Reading a Greasy Sheet with an Acidic Rim: A Minibinder Against Immunity Protein 8

How do you hold on to a surface that is oily in the middle and negatively charged around the edge? That is the problem posed by Immunity protein 8 from Clostridiaceae. The site is a run of β-strands whose exposed side chains include isoleucine, valine, methionine, phenylalanine and tyrosine. Glutamates and aspartates are scattered around them, and a nearby loop adds a tyrosine and a tryptophan. A binder has to cover the oily part without leaving its own charges stranded, and it has to deal with the acids at the rim.

The binder here is a 78-residue minibinder, a small bundle of three helices. Helices 2 and 3 face the target, while helix 1 sits behind them. The structures are computed models, and it is predicted interface scores, not measured affinities, that decide every outcome below.

Target, Immunity protein 8: MCIRIVSLSIKPKEVLELLMRDVDGDLIHHEYHEIEDDIGFGYVVIEKFYTMPKHEKMIVVNTENLDHITNATIIVTPDYEEWVYHFDLESYDVCMDEIMEILDEYILEEREE

Starting binder: PPETLKESKEEIEEEFKELEKIEDKKAFFVFYARLTGLIKFYKKLAKGKDKEFYEKALKKANRKLEEFIEKEKKEKLN

A model of the two together, with the target as the first chain:
Amino acid sequence: MCIRIVSLSIKPKEVLELLMRDVDGDLIHHEYHEIEDDIGFGYVVIEKFYTMPKHEKMIVVNTENLDHITNATIIVTPDYEEWVYHFDLESYDVCMDEIMEILDEYILEEREE
Amino acid sequence: PPETLKESKEEIEEEFKELEKIEDKKAFFVFYARLTGLIKFYKKLAKGKDKEFYEKALKKANRKLEEFIEKEKKEKLN
Repeated sequence: MCIRIVSLSIKPKEVLELLMRDVDGDLIHHEYHEIEDDIGFGYVVIEKFYTMPKHEKMIVVNTENLDHITNATIIVTPDYEEWVYHFDLESYDVCMDEIMEILDEYILEEREE
Repeated sequence: PPETLKESKEEIEEEFKELEKIEDKKAFFVFYARLTGLIKFYKKLAKGKDKEFYEKALKKANRKLEEFIEKEKKEKLN
């Protein structure tokens, strides 16, 4: 399971819209709840299919700016391939990298768990 | 949404009971995302030692997610 936590220069609603627009996958569900003007929280769940080998990944992103800083927690599920191909040398989550690349120009800081 | 932190804790415990009943993969991840979002929301509102409840709840949620993934992986290998 791959988890990354970032702060962003765009608002949570914009984070969700960007991911729904640019992540190449199936939107399963999303919600956004506004507490005050431009202050809120939300999430998106995306399923992404791969063909070599055939498998799927679940992507979960929670985001909020309740303290006036946009934070996002990005979770990507492991698959069978990560256990077989990459366990010893270059454990690399292609799905997480694609998400981080979409967000790259807006990332202010990455935090540890 | 619950009006007090006590009510939120009771709601979160009930949501965990519902999460344990979900076998459908897509439904599980949607419920997980909603539950963790709710817990993070209340964690931001909580002060001092009350934050510990929500931190433990997030760890519990992540443990339930890992268990679900392992079950799914085991079923695919069979």

In the starting model, helix 2 of the binder lies across the strands. Its Phe29, Val30, Tyr32 and Phe41 cover nonpolar target residues, and its lysines reach for target acids such as Glu47, Glu56 and Glu64. Helix 3 brings Leu65 to the target's Met1 and Ile69 to the target's Thr77 and Pro78. Each step below tries one or two swaps on the working design, meaning the best one so far, and a swap is kept only if the prediction improves.

What happens if the lysine near the end of helix 3 becomes a small, uncharged residue, p.Lys76Ala? The swap comes out ahead in the prediction, and it is carried forward. Lys76 had formed a salt bridge with the target's Glu56. Ala76 gives that up and rests against the target's Tyr80 instead, while the binder's Leu77 picks up the target's Val84. A likely reason is that a small nonpolar side chain suits the aromatic face of Tyr80 better than a long charged one does.

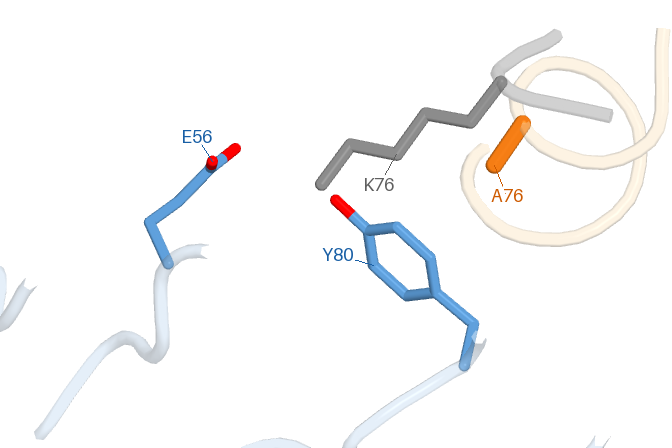
The p.Lys76Ala swap with target residues Glu56 and Tyr80; the old side chain is gray, the new one orange and the target's residues blue. In every panel, a dashed line is a polar contact in that particular model; a bond that most other predictions lack is treated as absent in the text.

Does the neighboring lysine on helix 3 do better with its charge reversed, p.Lys73Glu? The variant ranks lower than the working design, so Lys73 stays. Lys73 makes only slight contact with the target's Trp83, whereas Glu73 leans on the target's Tyr80. Leu77 loses its contact with Val84. The new contact looks no poorer than the old, so the cost may lie in placing an unbalanced negative charge near a loop that already holds the target's Asp79 and Glu81.

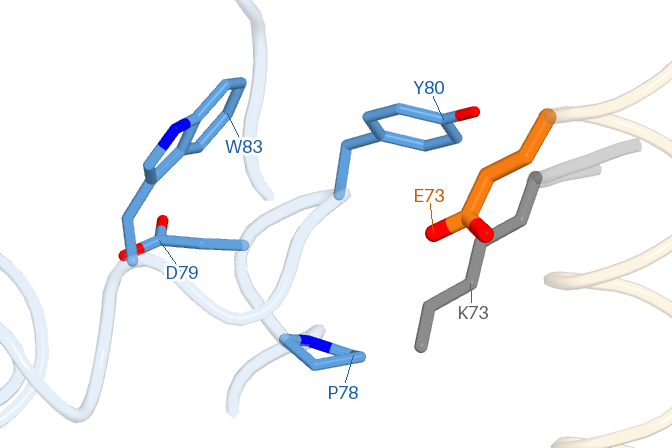
The p.Lys73Glu swap with target residues Pro78, Asp79, Tyr80 and Trp83.

Can the first lysine of helix 2's contact face give up its charge but keep much of its length, p.Lys25Gln? Predicted binding is reduced by a wide margin, and the swap is dropped. Lys25 pairs with the target's Glu56 and also lies against the target's Met58. Gln25 keeps the methionine contact but loses the salt bridge. In this version of the binder, losing that charge pair is the most visible explanation.

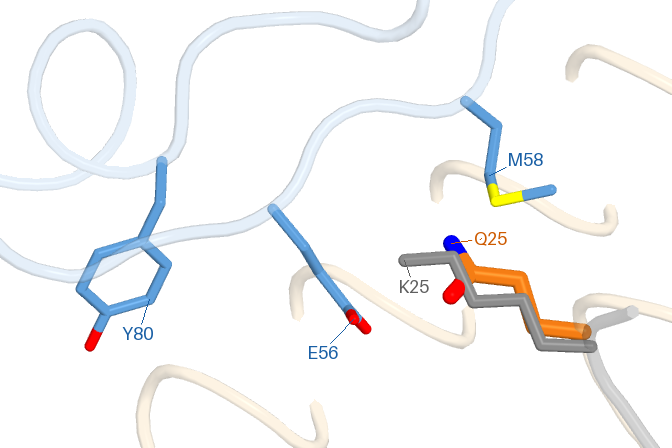
The p.Lys25Gln swap with target residues Glu56, Met58 and Tyr80.

Would an acid be accepted where alanine now sits, p.Ala76Glu? It ranks far lower, and Ala76 remains. The alanine's contact with the target's Tyr80 is no longer reliable, because the model cannot place the variant with any certainty. Charge offers a plausible reason: the original Lys76 paired with the target's Glu56 from this position, so a glutamate here could face repulsion.

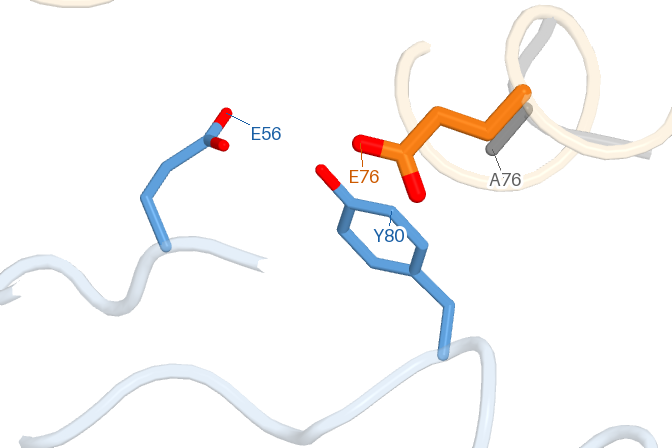
The p.Ala76Glu swap, laid onto the earlier design's pose, with target residues Glu56 and Tyr80.

What if helix 2 receives a proline while helix 3 loses a charge, p.Arg34Pro with p.Glu66Gln? The pair comes out behind in the prediction, and neither swap is kept. Pro34 still meets the target's Tyr43, as Arg34 did, but Gln66 makes less of the target's Met1 than Glu66 had. The binder's Val30, Tyr32 and Ile69 lose contacts with the target's Val45, Ile75 and Met1 respectively. Lys25 gains a hydrogen bond to the backbone of Glu56, and Lys26 gains contact with Met58. Proline is a poor fit in the middle of a helix, which may account for some of the loss, though the two swaps can't be separated.

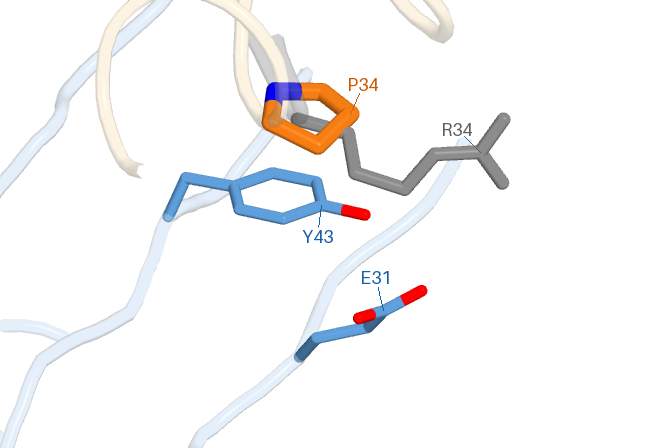
The p.Arg34Pro swap with target residues Glu31 and Tyr43.

Could glutamine at position 25 work alongside a less bulky neighbor one turn along, p.Lys25Gln with p.Phe29Leu? This time the prediction is improved, and both swaps join the working design. Gln25 again loses the salt bridge to the target's Glu56 and keeps Met58. Leu29 touches the same target residues as Phe29 did: Met58, Val60 and Thr77. Lys26 gains Met58, while Lys44 loses its salt bridge to Asp67 and Ile69 loses Met1. Since glutamine alone fell far behind, the leucine probably matters here, perhaps because it is smaller and not aromatic. It was not tried by itself, however, so its own effect is unknown.

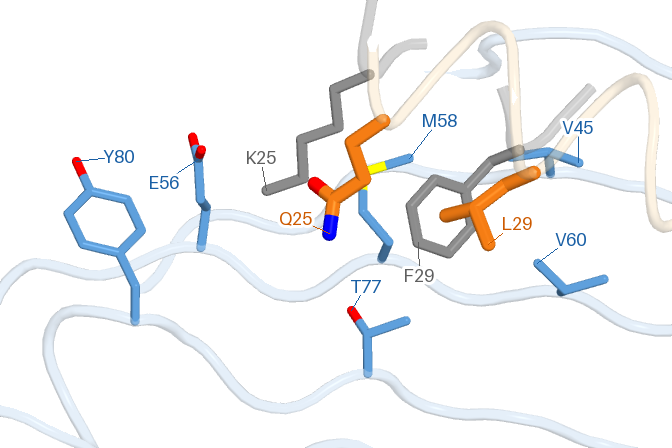
The p.Lys25Gln and p.Phe29Leu swaps with target residues Val45, Glu56, Met58, Val60, Thr77 and Tyr80.

Can helix 2 take more polarity at its center and an acid farther along, p.Leu29His with p.Lys44Glu? The double variant ranks far lower, and the working design stands. His29 still meets the target's Met58 and Val60 and adds a hydrogen bond to Thr77. Glu44 keeps contact with the target's Leu66 but now sits near Asp67, another negative charge. Elsewhere, Lys26 loses Met58 and Ala76 loses Trp83. A polar ring among nonpolar residues and an acid beside an acid are both plausible costs, and the step can't say which weighs more.

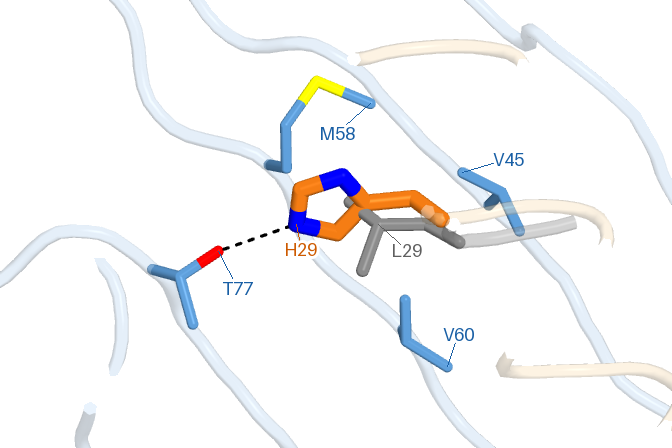
The p.Leu29His swap with target residues Val45, Met58, Val60 and Thr77.

What if two adjacent charges on helix 3 trade places, p.Glu72Lys with p.Lys73Glu? The exchange ranks higher, and it is carried forward. Both original side chains lay against the target's Trp83. Lys72 now rests on Tyr80 and forms a salt bridge with the target's Glu81. Glu73 also touches Tyr80, though it sits near the like-charged Glu90. Gln25 gains side-chain hydrogen bonds to the backbone of the target's Pro78 and Tyr80, but loses Met58. Glu73 without Lys72 came out behind in an earlier background, so the new lysine's pairing with Glu81 is a reasonable candidate for the gain.

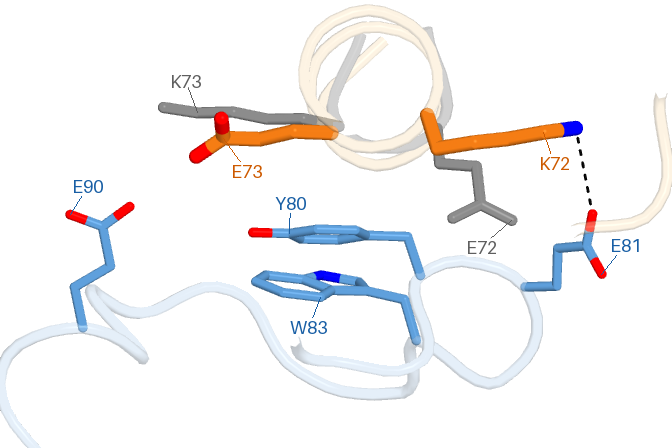
The p.Glu72Lys and p.Lys73Glu swaps with target residues Tyr80, Glu81, Trp83 and Glu90.

How much do a tyrosine on helix 2 and a leucine on helix 3 matter, if they become p.Tyr32Val and p.Leu65Glu? Predicted binding is greatly reduced, and both originals stay. Tyr32 covers the target's Ile75, and Leu65 reaches both Ile75 and Met1. With the swaps in place, neither new side chain has a position the model can vouch for. A charged glutamate is a poor match for those nonpolar partners, and valine is much smaller than tyrosine, but their shares of the loss remain unknown.

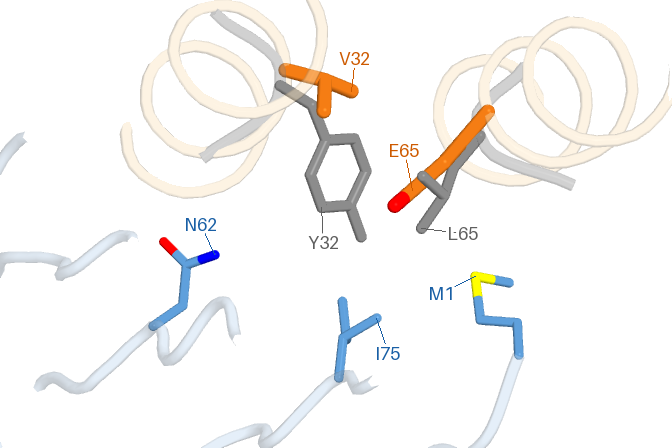
The p.Tyr32Val and p.Leu65Glu swaps with target residues Met1, Asn62 and Ile75.

Can the nonpolar contact on helix 3 shift over by one residue, p.Leu65Ala with p.Glu66Leu? The variant comes out far behind, so the working design is unchanged. Ala65 has no dependable contact with the target, where Leu65 had met Met1 and Ile75. Leu66 touches Met1, but so did Glu66. Ile69 also loses Met1, while Lys40 gains a hydrogen bond to Thr73. The likeliest reading is that alanine is too small to replace the leucine, although the second swap may contribute.

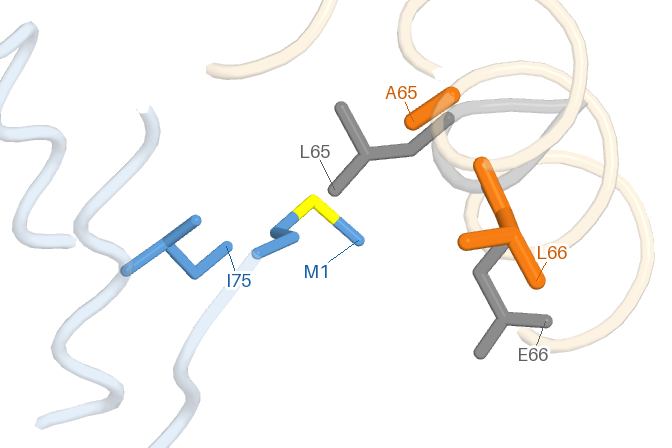
The p.Leu65Ala and p.Glu66Leu swaps with target residues Met1 and Ile75.

Do a lost hydroxyl on helix 2 and a slightly larger side chain on helix 3 make any difference, p.Tyr32Phe with p.Ala76Val? Predicted binding is essentially unchanged, and the swaps are not adopted. Phe32 stays against the target's Ile75, and Val76 meets Tyr80 and Trp83 just as Ala76 did. Ile69 gains Thr77. The simplest inference is that the aromatic ring at position 32 matters more than its hydroxyl, unless the two swaps are canceling each other out.

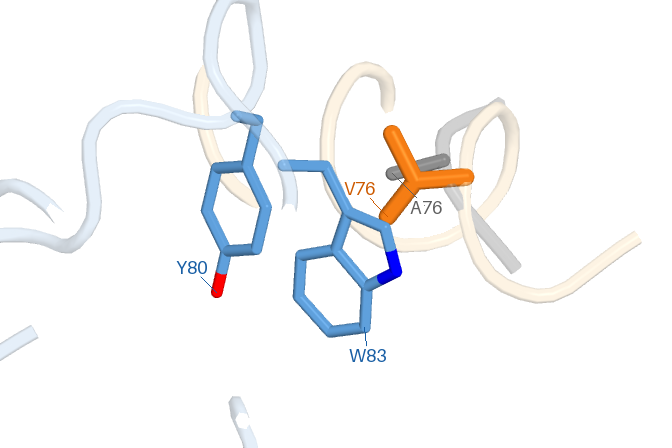
The p.Ala76Val swap with target residues Tyr80 and Trp83.

What about a different positive charge on helix 2 and a neutral side chain on helix 3, p.Lys40Arg with p.Glu73Gln? The pair ranks far lower and is set aside. On paper, some contacts look better. Arg40 gains a hydrogen bond to the target's Thr73, where Lys40 had only light contacts, and Lys44 pairs with Glu64. Gln73 moves from Tyr80 to Trp83 and no longer places a negative charge near Glu90. Against that, the backbone of Gln25 loses its hydrogen bond to Glu81. These contacts don't explain so large a drop.

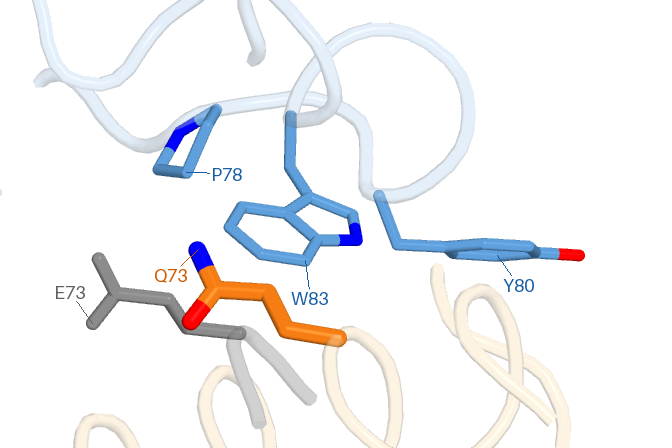
The p.Glu73Gln swap with target residues Pro78, Tyr80 and Trp83.

Is there room for a shorter acid and a bigger nonpolar residue on helix 3, p.Glu66Asp with p.Ala76Leu? The variant comes out behind, and the working design keeps both original residues. Asp66 has only a marginal contact with the target's Met1, and Ile69 loses Met1 altogether. Leu76 holds Tyr80 and Trp83 and adds His86, while Lys44 gains a salt bridge to Asp67. Extra contact at position 76 evidently isn't enough to carry the pair. The shorter aspartate may be part of the reason.

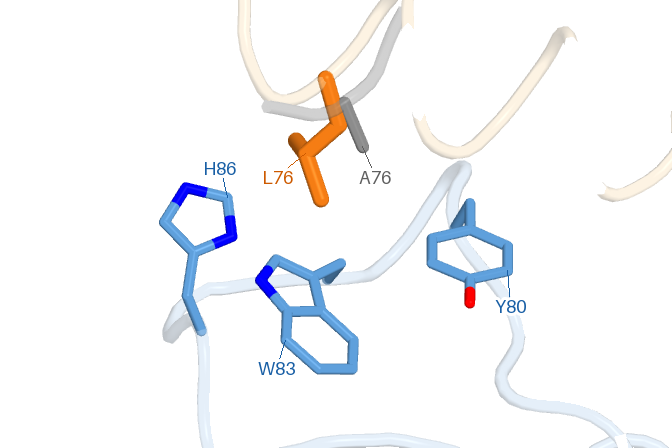
The p.Ala76Leu swap with target residues Tyr80, Trp83 and His86.

What do two serines do, one on helix 1 and one on helix 2, p.Glu15Ser with p.Lys44Ser? Predicted binding is improved, and both swaps are kept. Position 15 has no dependable target contact before or after. Ser44 still touches the target's Leu66 but loses the hydrogen bond that Lys44 made to that residue's backbone. Meanwhile, the binder's Arg34 forms a salt bridge with the target's Glu31, and Leu77 meets Trp83. Those gains fit the result, but nothing shows which serine is responsible.

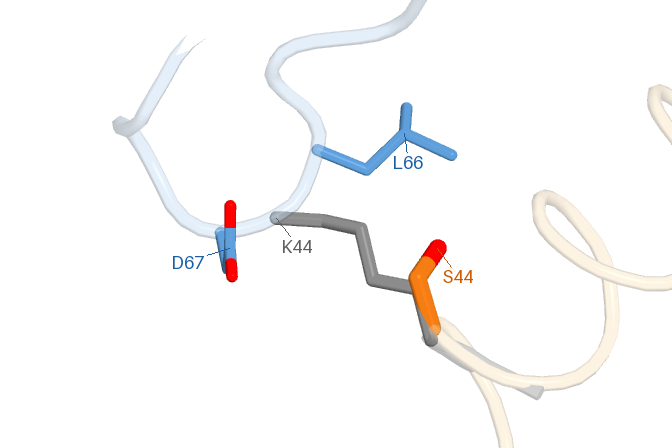
The p.Lys44Ser swap with target residues Leu66 and Asp67.

Would reversing a charge in the loop before helix 2 help, together with a reshaped nonpolar side chain on helix 3, p.Asp24Lys with p.Ile69Leu? The prediction is about the same, so the working design stays as it is. Asp24 had sat near the target's Glu81, like beside like, and Lys24 makes only faint contact there. Leu69 keeps Met1 and Tyr80 and adds Thr77. However, Lys26 loses its salt bridge to Asp79, which may offset the relief of the repulsion.

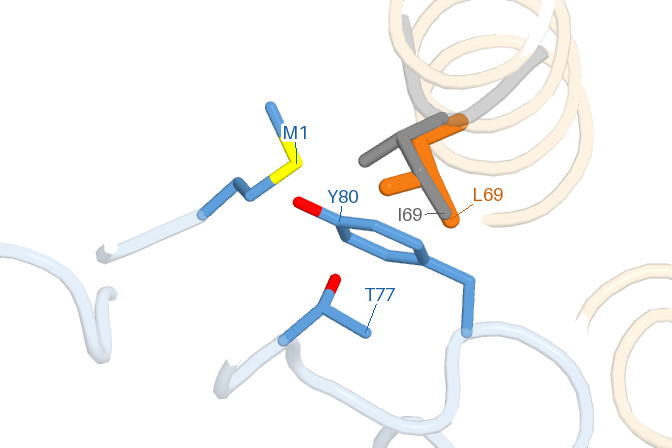
The p.Ile69Leu swap with target residues Met1, Thr77 and Tyr80.

Can the center of helix 2 carry a large charged residue beside a proline, p.Val30Arg with p.Arg34Pro? The double variant ranks far lower and goes no further. Val30 had met the target's His29, Tyr43 and Val45, whereas Arg30 touches Ile28 instead. Pro34 keeps Tyr43 but gives up the salt bridge to Glu31, and Lys26 loses Asp79. Putting a charge where a compact nonpolar side chain had been is a plausible cost, as is losing the arginine, and the step doesn't divide the blame.

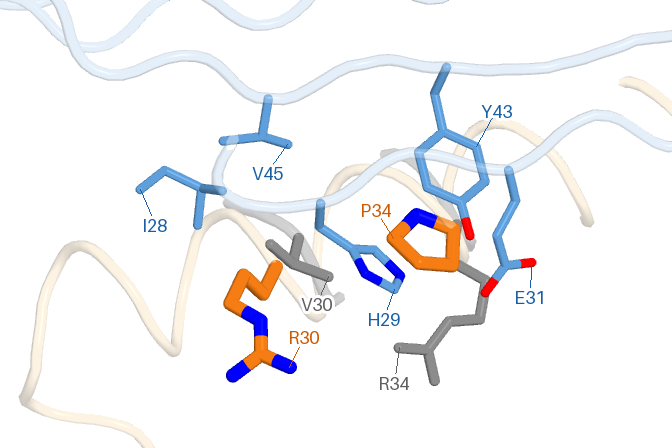
The p.Val30Arg and p.Arg34Pro swaps with target residues Ile28, His29, Glu31, Tyr43 and Val45.

Are a threonine on helix 2 and a glutamate on helix 3 needed at all, or will p.Thr36Ala with p.Glu66Ala do? Predicted binding holds level, and the swaps are not taken up. Thr36 had a hydrogen bond to the target's Asn62, and Ala36 has little more than a brush with it. Ala66 likewise makes little of Met1. The backbone of the binder's Ala33 now bonds to Asn62, which may compensate in part, even as Val30 loses Tyr43 and Leu77 loses Trp83.

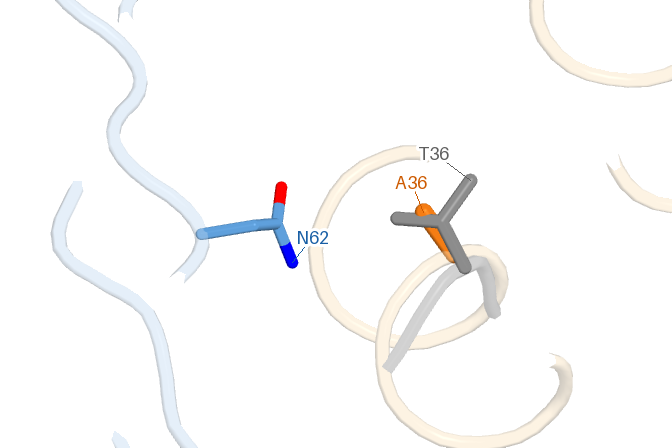
The p.Thr36Ala swap with target residue Asn62.

What if both helix 2 positions return to their starting residues, p.Leu29Phe with p.Ser44Lys? The reversal comes out far behind, and the working design is kept. Phe29 holds the target's Val60 and gains Thr77 but loses Met58. Lys44 recovers its hydrogen bond to the backbone of Leu66. Elsewhere, Lys26 loses Asp79, Ile69 loses Tyr80 and Leu77 loses Trp83. Phenylalanine's extra bulk may be harder to accommodate here, but the lysine could share the cost.

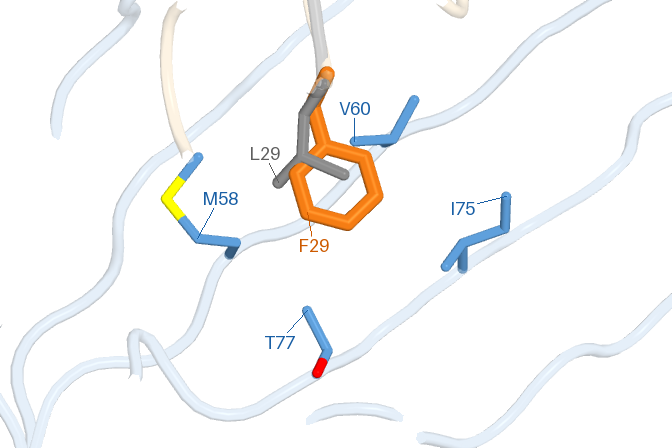
The p.Leu29Phe swap with target residues Met58, Val60, Ile75 and Thr77.

That was the last step, so the overall best is the design that gained the two serines. It differs from the start by p.Glu15Ser, p.Lys25Gln, p.Phe29Leu, p.Lys44Ser, p.Glu72Lys, p.Lys73Glu and p.Lys76Ala. It ranks far higher than the starting binder, and its interface is predicted with confidence. Whether it binds in reality is unknown.

Final binder: PPETLKESKEEIEESFKELEKIEDQKAFLVFYARLTGLIKFYKSLAKGKDKEFYEKALKKANRKLEEFIEKKEKEALN

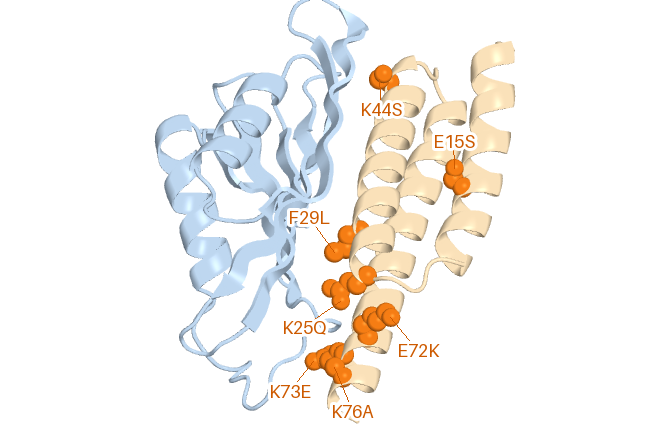
The whole final complex, with the target in pale blue, the binder in pale orange and the side chains that differ from the start as orange spheres.

So what does this target want from a binder? The predictions favor a nonpolar core on helix 2. Leucine at position 29 covers the target's Met58 and Val60, and the histidine and phenylalanine variants both fell far behind, each with a second swap. Valine at 30 suits His29, Tyr43 and Val45, and an aromatic ring at 32 suits Ile75. Phe41, never varied, covers Ile35, Phe41 and Leu66 of the target.

On helix 3, they favor leucine at 65 for Met1 and Ile75, since neither alanine nor glutamate did well there. Position 76 calls for a small nonpolar side chain beside Tyr80 and Trp83: alanine beat lysine, valine held level in a pair, and glutamate fared badly.

Charge works best at the rim, where it has a partner. Lys26 pairs with the target's Glu47 and Asp79, Arg34 with Glu31, and Lys72 with Glu81. Glu73 looks favorable only alongside Lys72. Gln25 succeeds with Leu29 in place, though it failed beside Phe29. Serine at 44 is acceptable, but its own contribution is unproven.

Positions 24, 36, 66 and 69 each accepted a change without a predicted loss in at least one pair, so they look more forgiving. The things to avoid are acids facing the target's own acids, charged groups over the oily strands, and proline within helix 2. A new contact is not a gain in itself, because several variants that added contacts still ranked lower.